Client: An arginine stands on a helix of my target, a heavy-metal-associated domain family protein from the Chlorobium/Pelodictyon group, beside a patch of hydrophobic and acidic side chains. What suits that surface?

The target sequence is: MKQDVRVEGMTCGGCERSVKEALMELEGVLSAEASFLENVVRVDYDPDMISIRAIMSVIVELGFRVVP

The starting minibinder is: NPIEASIALAWELLAPLEEMRAELPGSSGSARRLIKRDIAALAKVFLRRAKELVEEAKASGAPEESYRRIEERMIPRLRELLEEAEQ

In silico complex, binder last:
């Protein structure tokens, strides 16, 4: 399942890499890409293995804000 | 008060896990299995980040009070939640 999550607070490529690495550690996340220029995190995940709620919680824990 | 702010921050990082944990008694089947997988996945990531933050704080010479609550309260609670979710 592919989803775009709107995210504020990423300011450089280091932030993008940190988000990607953390999300890829989650079982059930197939791929993740972050763009600070677009303010988006694009995730492909298995909704039977992990919820979007858990994915968003990781982004918030890293210090970024998820925007509706 | 900086100590109270640090405690509030630590509980804020745990809040989604504690909410998920509170949902377990009322859950069953695939929903319960997913909640447990969410808890385990989050606890693993939060443990690694908490340990990294403590190590960075120590390396930068931060006051012990800035990371003591993470080491003594947050990390043990995360380990407990992970262990419980994997049962």
């Amino acid at each position: 399942m592919k989803q775009d999550v709107r995210v504020e607070g990423m300011t450089c490529g280091g932030c993008e890499r940190s988000v990607k690495e953390a999300l890829m550690e989650l079982e059930g996340v197939l791929s993740a890409e972050a763009s600070f220029l677009e303010n988006v995190v694009r995730v492909d995940y298995d909704p039977d293995m992990i919820s979007i709620r858990a994915i968003m919680s990781v982004i918030v824990e890293l210090g970024f804000r998820v925007v509706p | 008060n900086p100590i109270e702010a640090s405690i509030a921050l630590a509980w804020e990082l745990l809040a989604p896990l504690e909410e998920m944990r509170a949902e377990l008694p009322g859950s069953s089947g695939s929903a319960r299995r997913l909640i447990k997988r969410d808890i385990a996945a989050l606890a693993k990531v939060f443990l690694r980040r908490a340990k990294e933050l403590v190590e960075e704080a120590k390396a930068s010479g931060a006051p012990e009070e800035s990371y003591r609550r993470i080491e003594e309260r947050m990390i043990p609670r995360l380990r407990e939640l992970l262990e419980e979710a994997e049962q």

Consultant: That residue is target Arg53, and two binder helices lie across the surface around it. Every structure and binding effect here is a computed prediction, not an experimental finding. Mutations are always in the binder, and each variant is compared with the template, the best design so far.

Client: Glu23, on the binder's first helix, forms a salt bridge with target Arg53. What does E23R do?

Consultant: It ranks worse, and the binder cannot be placed reliably. The likely cause is that two positive charges now face each other where opposite charges were paired.

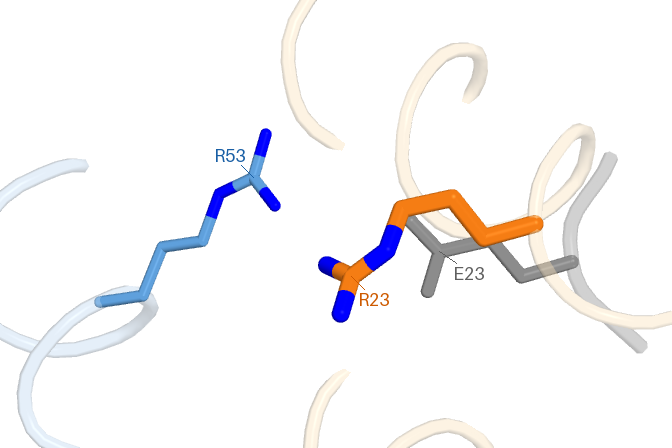
E23R beside target Arg53, with the old side chain gray, the new one orange and the target blue. Only one of the repeated predictions is pictured each time, with dashes for its possible hydrogen bonds; a bond that most other predictions lack is treated as absent in the text.

Client: On the second helix, Leu42 rests against target Ala54 and Ser57, while Phe46 touches target Glu61 and Arg49 pairs with its charge. What about L42I/F46Y/R49P?

Consultant: This variant ranks worse, with no dependable bound arrangement. Proline removes a salt bridge and may distort the helix, but its effect cannot be separated from the other two mutations.

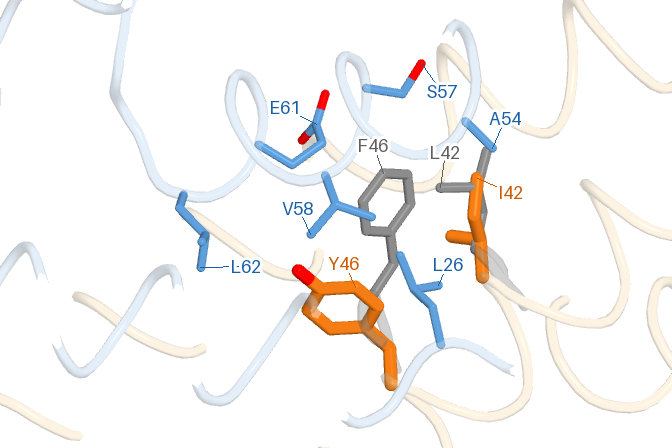
L42I and F46Y near target Ala54, Ser57 and Glu61.

Client: And L34F/D38A/R48Q? Leu34 lies against target Met49 and Ile50. Asp38 hydrogen bonds to the backbone and side chain of target Ser51 and touches target Ala54. Arg48 forms a salt bridge with target Glu25.

Consultant: The ranking is worse and the docking uncertain. Alanine cannot make aspartate's hydrogen bonds, glutamine lacks arginine's charge, and phenylalanine needs more room, so any of them could contribute.

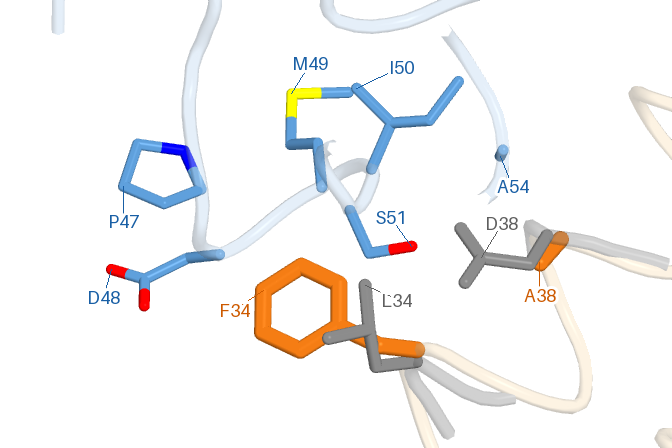
L34F and D38A overlaid on the template's pose, near target Met49, Ile50 and Ser51.

Client: Arg37 hydrogen bonds to the backbone of target Asp48, next to where Asp38 holds target Ser51. How does R37L/D38E fare?

Consultant: Worse than the template, and no clear complex emerges. Leucine's side chain cannot donate a hydrogen bond, and glutamate, though still acidic, may be too long to meet the serine as aspartate does.

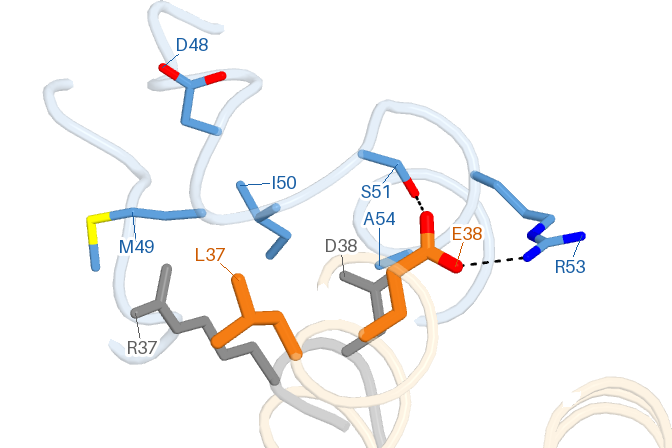
R37L/D38E near target Asp48, Met49 and Ser51.

Client: What if R48F alone replaces the arginine paired with target Glu25?

Consultant: It ranks worse, leaving the binder's position in doubt. An aromatic ring cannot form a salt bridge, which suggests that this acidic part of the site prefers a positive partner.

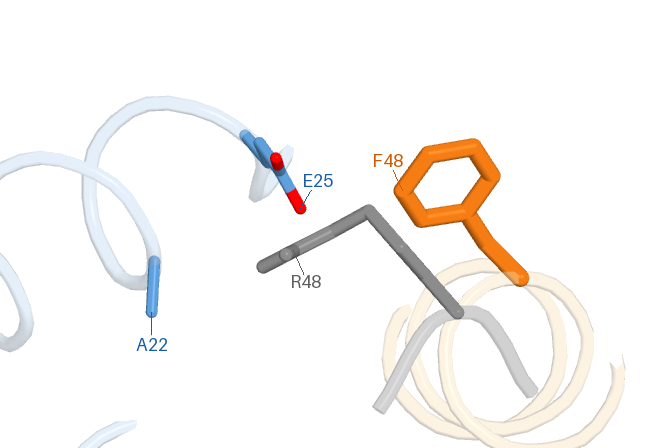
R48F with target Ala22 and Glu25.

Client: Glu18, on the first helix, has no lasting contact with the target. Does E18D matter?

Consultant: The ranking is about the same, so the template stays. Aspartate also finds no regular partner, and shortening an acid outside the interface probably changes little.

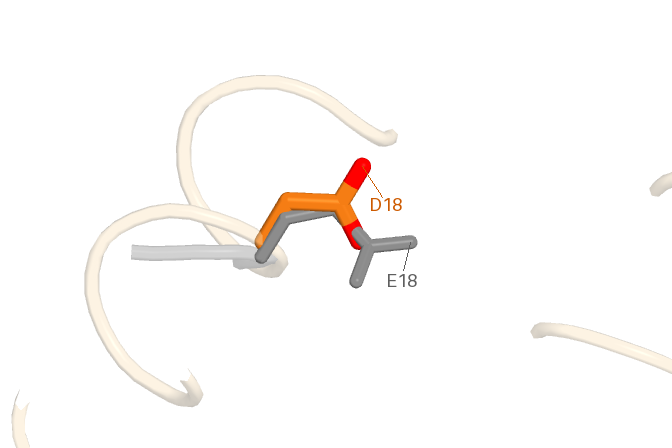
E18D, with no target residue close enough to show.

Client: E23V/D38Q/R48M changes the partners of target Arg53, Ser51 and Glu25, respectively. What happens?

Consultant: It ranks worse, without a trustworthy placement. Removing the binder's charge from two salt bridges while altering the serine's partner plausibly explains it, though each mutation's share is unknown.

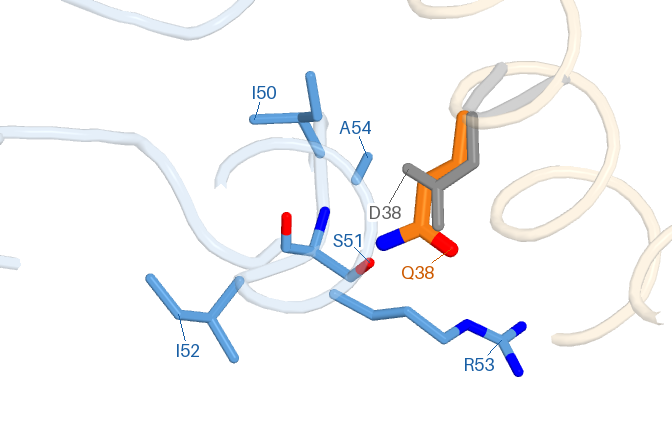
D38Q overlaid on the template's pose, near target Ser51 and Ala54.

Client: Pro16, in the first helix, only grazes target Ser57, and neither Glu18 nor the second helix's Glu55 keeps a target contact. How about P16E/E18D/E55K?

Consultant: This ranks better and becomes the template. Glu16 hydrogen bonds to target Ser57, and binder Leu9 now meets target Val60, while Asp18 and Lys55 remain outside the interface. Trading proline for a helix-friendly polar residue is a plausible explanation, but no variant isolates it.

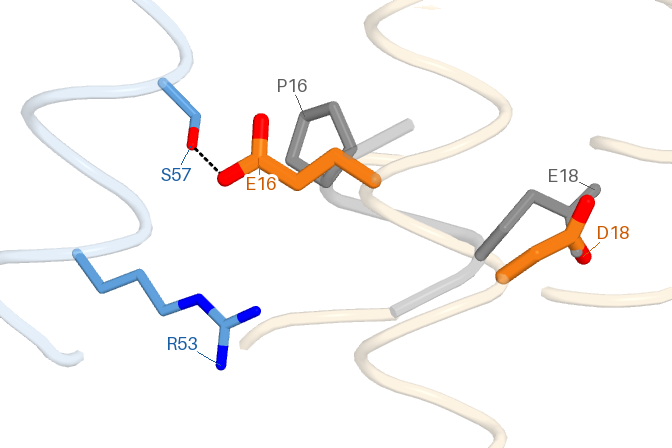
P16E and E18D, with target Arg53 and Ser57.

Client: With Glu16 bonded to target Ser57 and Phe46 against target Glu61, what comes of E16N/F46W?

Consultant: It ranks about level and is not kept. Both new residues hydrogen bond to target Glu61, which Trp46 also leans on. Binder Lys44 gains a salt bridge to target Glu27, and Val45 gains contact with target Glu25 and Leu26. However, Leu9, Met20 and Leu42 lose touch with target Val60, Arg53 and Ser57, respectively, so gains and losses may cancel.

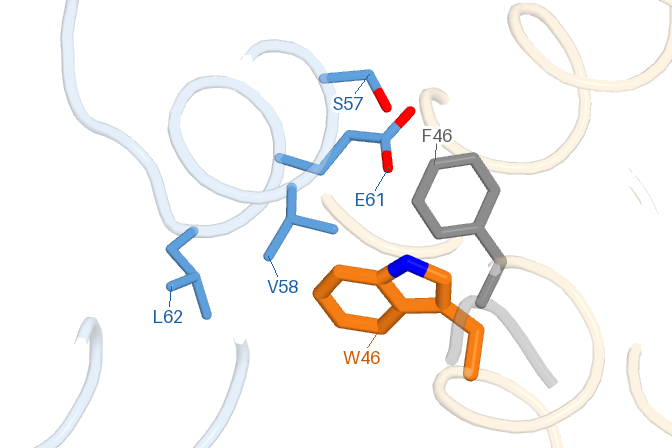
F46W near target Ser57, Val58 and Glu61.

Client: Back at Glu23 and its salt bridge to target Arg53, what does E23I give?

Consultant: A far worse ranking, and no reliable complex. Isoleucine adds no repelling charge, so together with the arginine and valine variants, this suggests that losing the acid is itself costly.

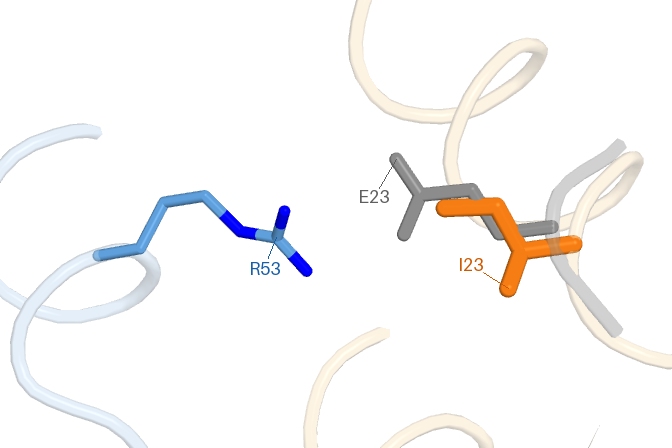
E23I beside target Arg53.

Client: Met20, on the first helix, lies against that same target arginine. What about M20R?

Consultant: It ranks better and is carried forward. Arg20 sits close to the like charge of target Arg53, and Glu16 loses its hydrogen bond to target Ser57. These contacts do not explain the improvement.

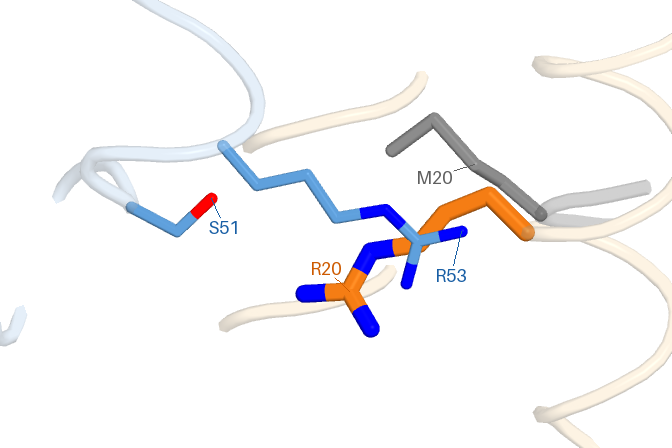
M20R near target Ser51 and Arg53.

Client: Ala41, on the second helix, just brushes target Leu26 and Ile50. How does R20M/A41L do, changing both it and the arginine beside target Arg53?

Consultant: Far worse. Met20 again rests on target Arg53, and Leu41 reaches target Ile50. Undoing the favorable M20R probably costs something, and leucine may fit awkwardly, although the contacts show no obvious fault.

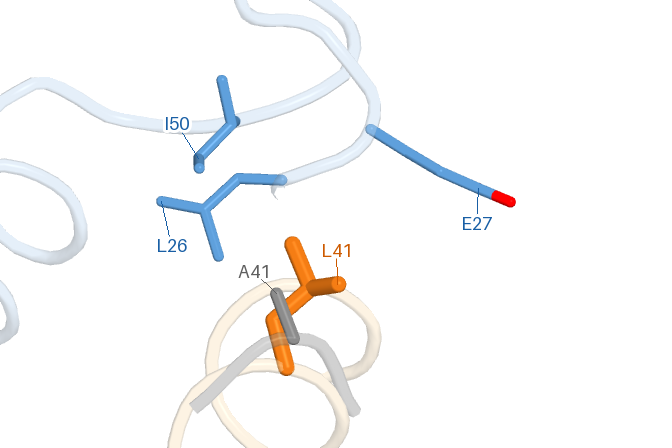
A41L near target Leu26, Glu27 and Ile50.

Client: And A41I alone, at that same light contact with target Leu26 and Ile50?

Consultant: That ranks better, giving a new template. Ile41 settles against target Ile50, probably covering hydrophobic surface that alanine leaves open. Leucine reaches the same residue, so the difference may lie in side-chain shape or in the accompanying R20M.

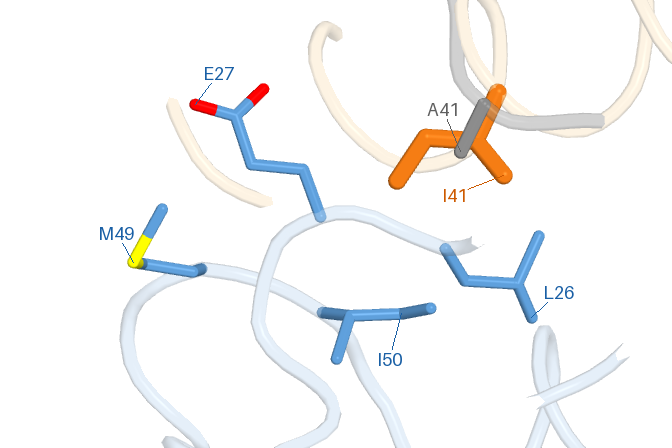
A41I near target Leu26, Met49 and Ile50.

Client: Neither Ser27, in a binder loop, nor Ala40, on the second helix, consistently touches the target. What does S27L/A40V do?

Consultant: It ranks far worse. Neither new residue engages the target, but Arg20 gains packing against target Arg53, and binder Val45 loses contact with target Glu61. The effect is presumably indirect, perhaps because valine suits a helix less well than alanine.

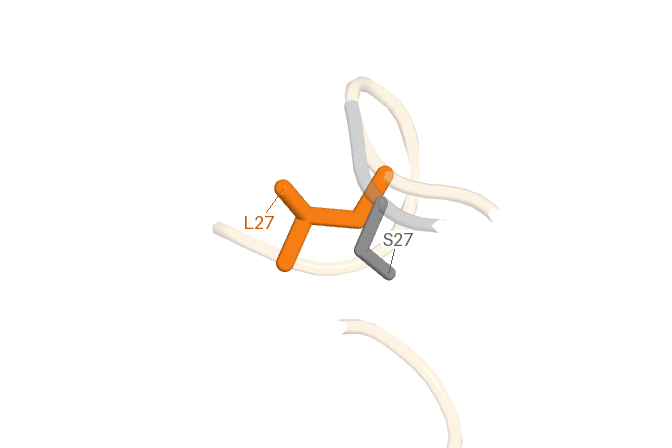
S27L, with no target residue near enough to draw.

Client: In this template Arg37 lies along target Met49, and Asp38 still bonds to target Ser51. What about R37I/D38L?

Consultant: The pair ranks far worse, and the binding geometry is unresolved. Leucine would leave the serine's polar groups without their partner. Every variant replacing Asp38 ranks worse, which points to its importance, though each carries other mutations too.

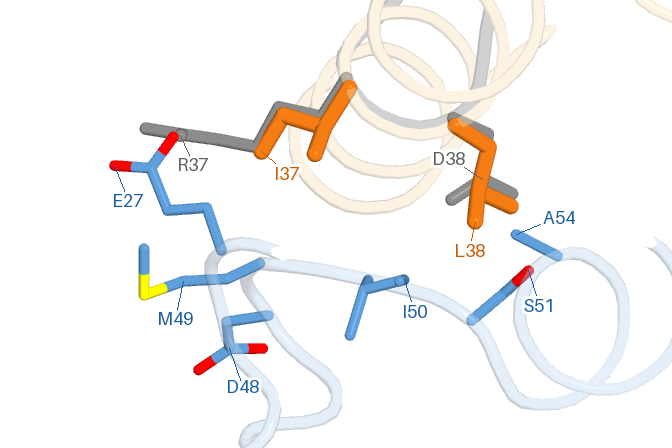
R37I/D38L overlaid on the template's pose, near target Met49 and Ser51.

Client: S27L/I35A changes the loop serine and Ile35 on the second helix, both without a regular target partner. How does it compare?

Consultant: It ranks better, and both mutations join the template. Neither new residue holds a target contact, yet Glu16 regains its hydrogen bond to target Ser57, and Arg20 lies against target Arg53 and hydrogen bonds to its backbone. The helices may settle differently. Since S27L also appears in a far worse variant, its companion mutation seems to matter.

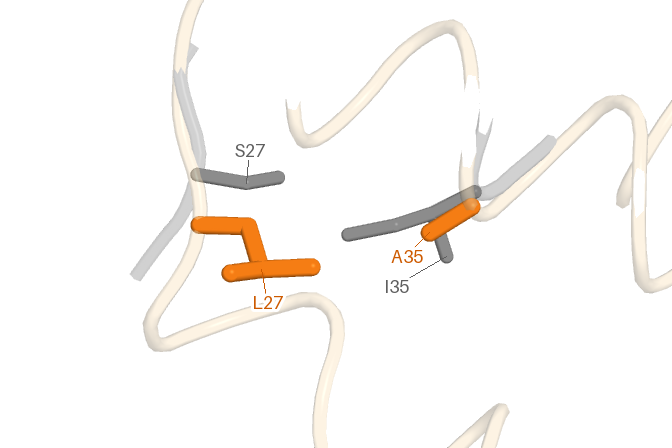
S27L/I35A, with no target residue within drawing range.

Client: Leu13, on the first helix, touches target Glu61. What is the effect of L13M?

Consultant: The ranking is essentially unchanged, so leucine stays. Met13 spreads across target Ser57, Val60 and Glu61, but the cost of ordering a more flexible side chain may offset the wider contact.

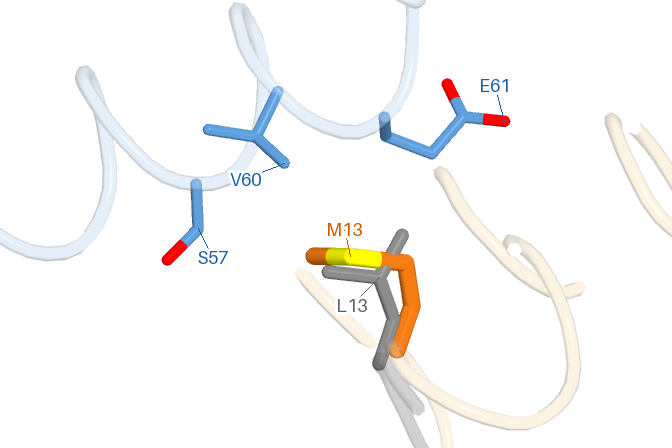
L13M with target Ser57, Val60 and Glu61.

Client: Leu9 meets target Val60, Ile41 meets target Ile50, and Leu42 covers target Ala54 and Ser57. What happens with L9E/I41Y/L42V?

Consultant: It ranks far worse, with no convincing placement. A charge beside valine, a bulky ring at position 41 and a shorter side chain at position 42 could each disturb the hydrophobic fit.

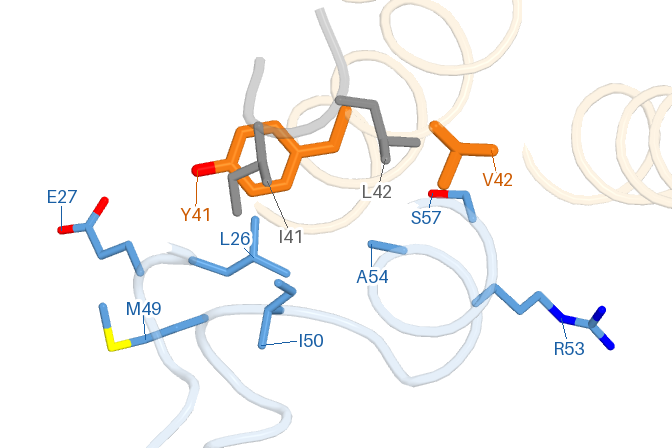
I41Y and L42V near target Leu26, Ile50, Ala54 and Ser57.

Client: Which design comes out best overall?

Consultant: The one carrying P16E/E18D/M20R/S27L/I35A/A41I/E55K. It ranks far better than the start, and its interface is predicted with confidence.

Its sequence is: NPIEASIALAWELLAELDERRAELPGLSGSARRLAKRDIAILAKVFLRRAKELVKEAKASGAPEESYRRIEERMIPRLRELLEEAEQ

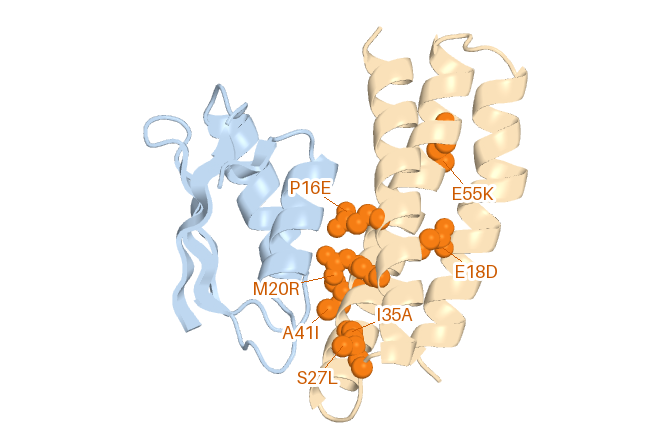
The final complex, with the target pale blue, the binder pale orange and side chains that differ from the start as orange spheres.

Client: So what does this target want from a binder?

Consultant: The predictions favor hydrophobic contacts framed by matched polar groups. Binder Leu34 and Ile41 cover target Ile50, Leu42 covers target Ala54 and Ser57, and Leu9 meets target Val60. Binder Leu13, Val45 and Phe46 surround target Glu61, while Arg37 lies along target Met49.

Among the polar positions, they favor an acid at 23 for target Arg53, aspartate at 38 for target Ser51, and arginines at 48 and 49 for target Glu25 and Glu61. Binder Glu16 and Arg20 add hydrogen bonds to target Ser57, with Arg20 also reaching the backbone of target Arg53. Single mutations support Glu23, Arg48, Arg20 and Ile41, whereas the other preferences rest on contacts and combined mutations.

The predictions argue against replacing these polar partners with hydrophobic residues, and more tentatively against proline in the second helix or added charge and aromatic bulk at the hydrophobic contacts. Extra contacts alone do not ensure better predicted binding, and positions outside the interface need care, because changes there can move the ranking either way.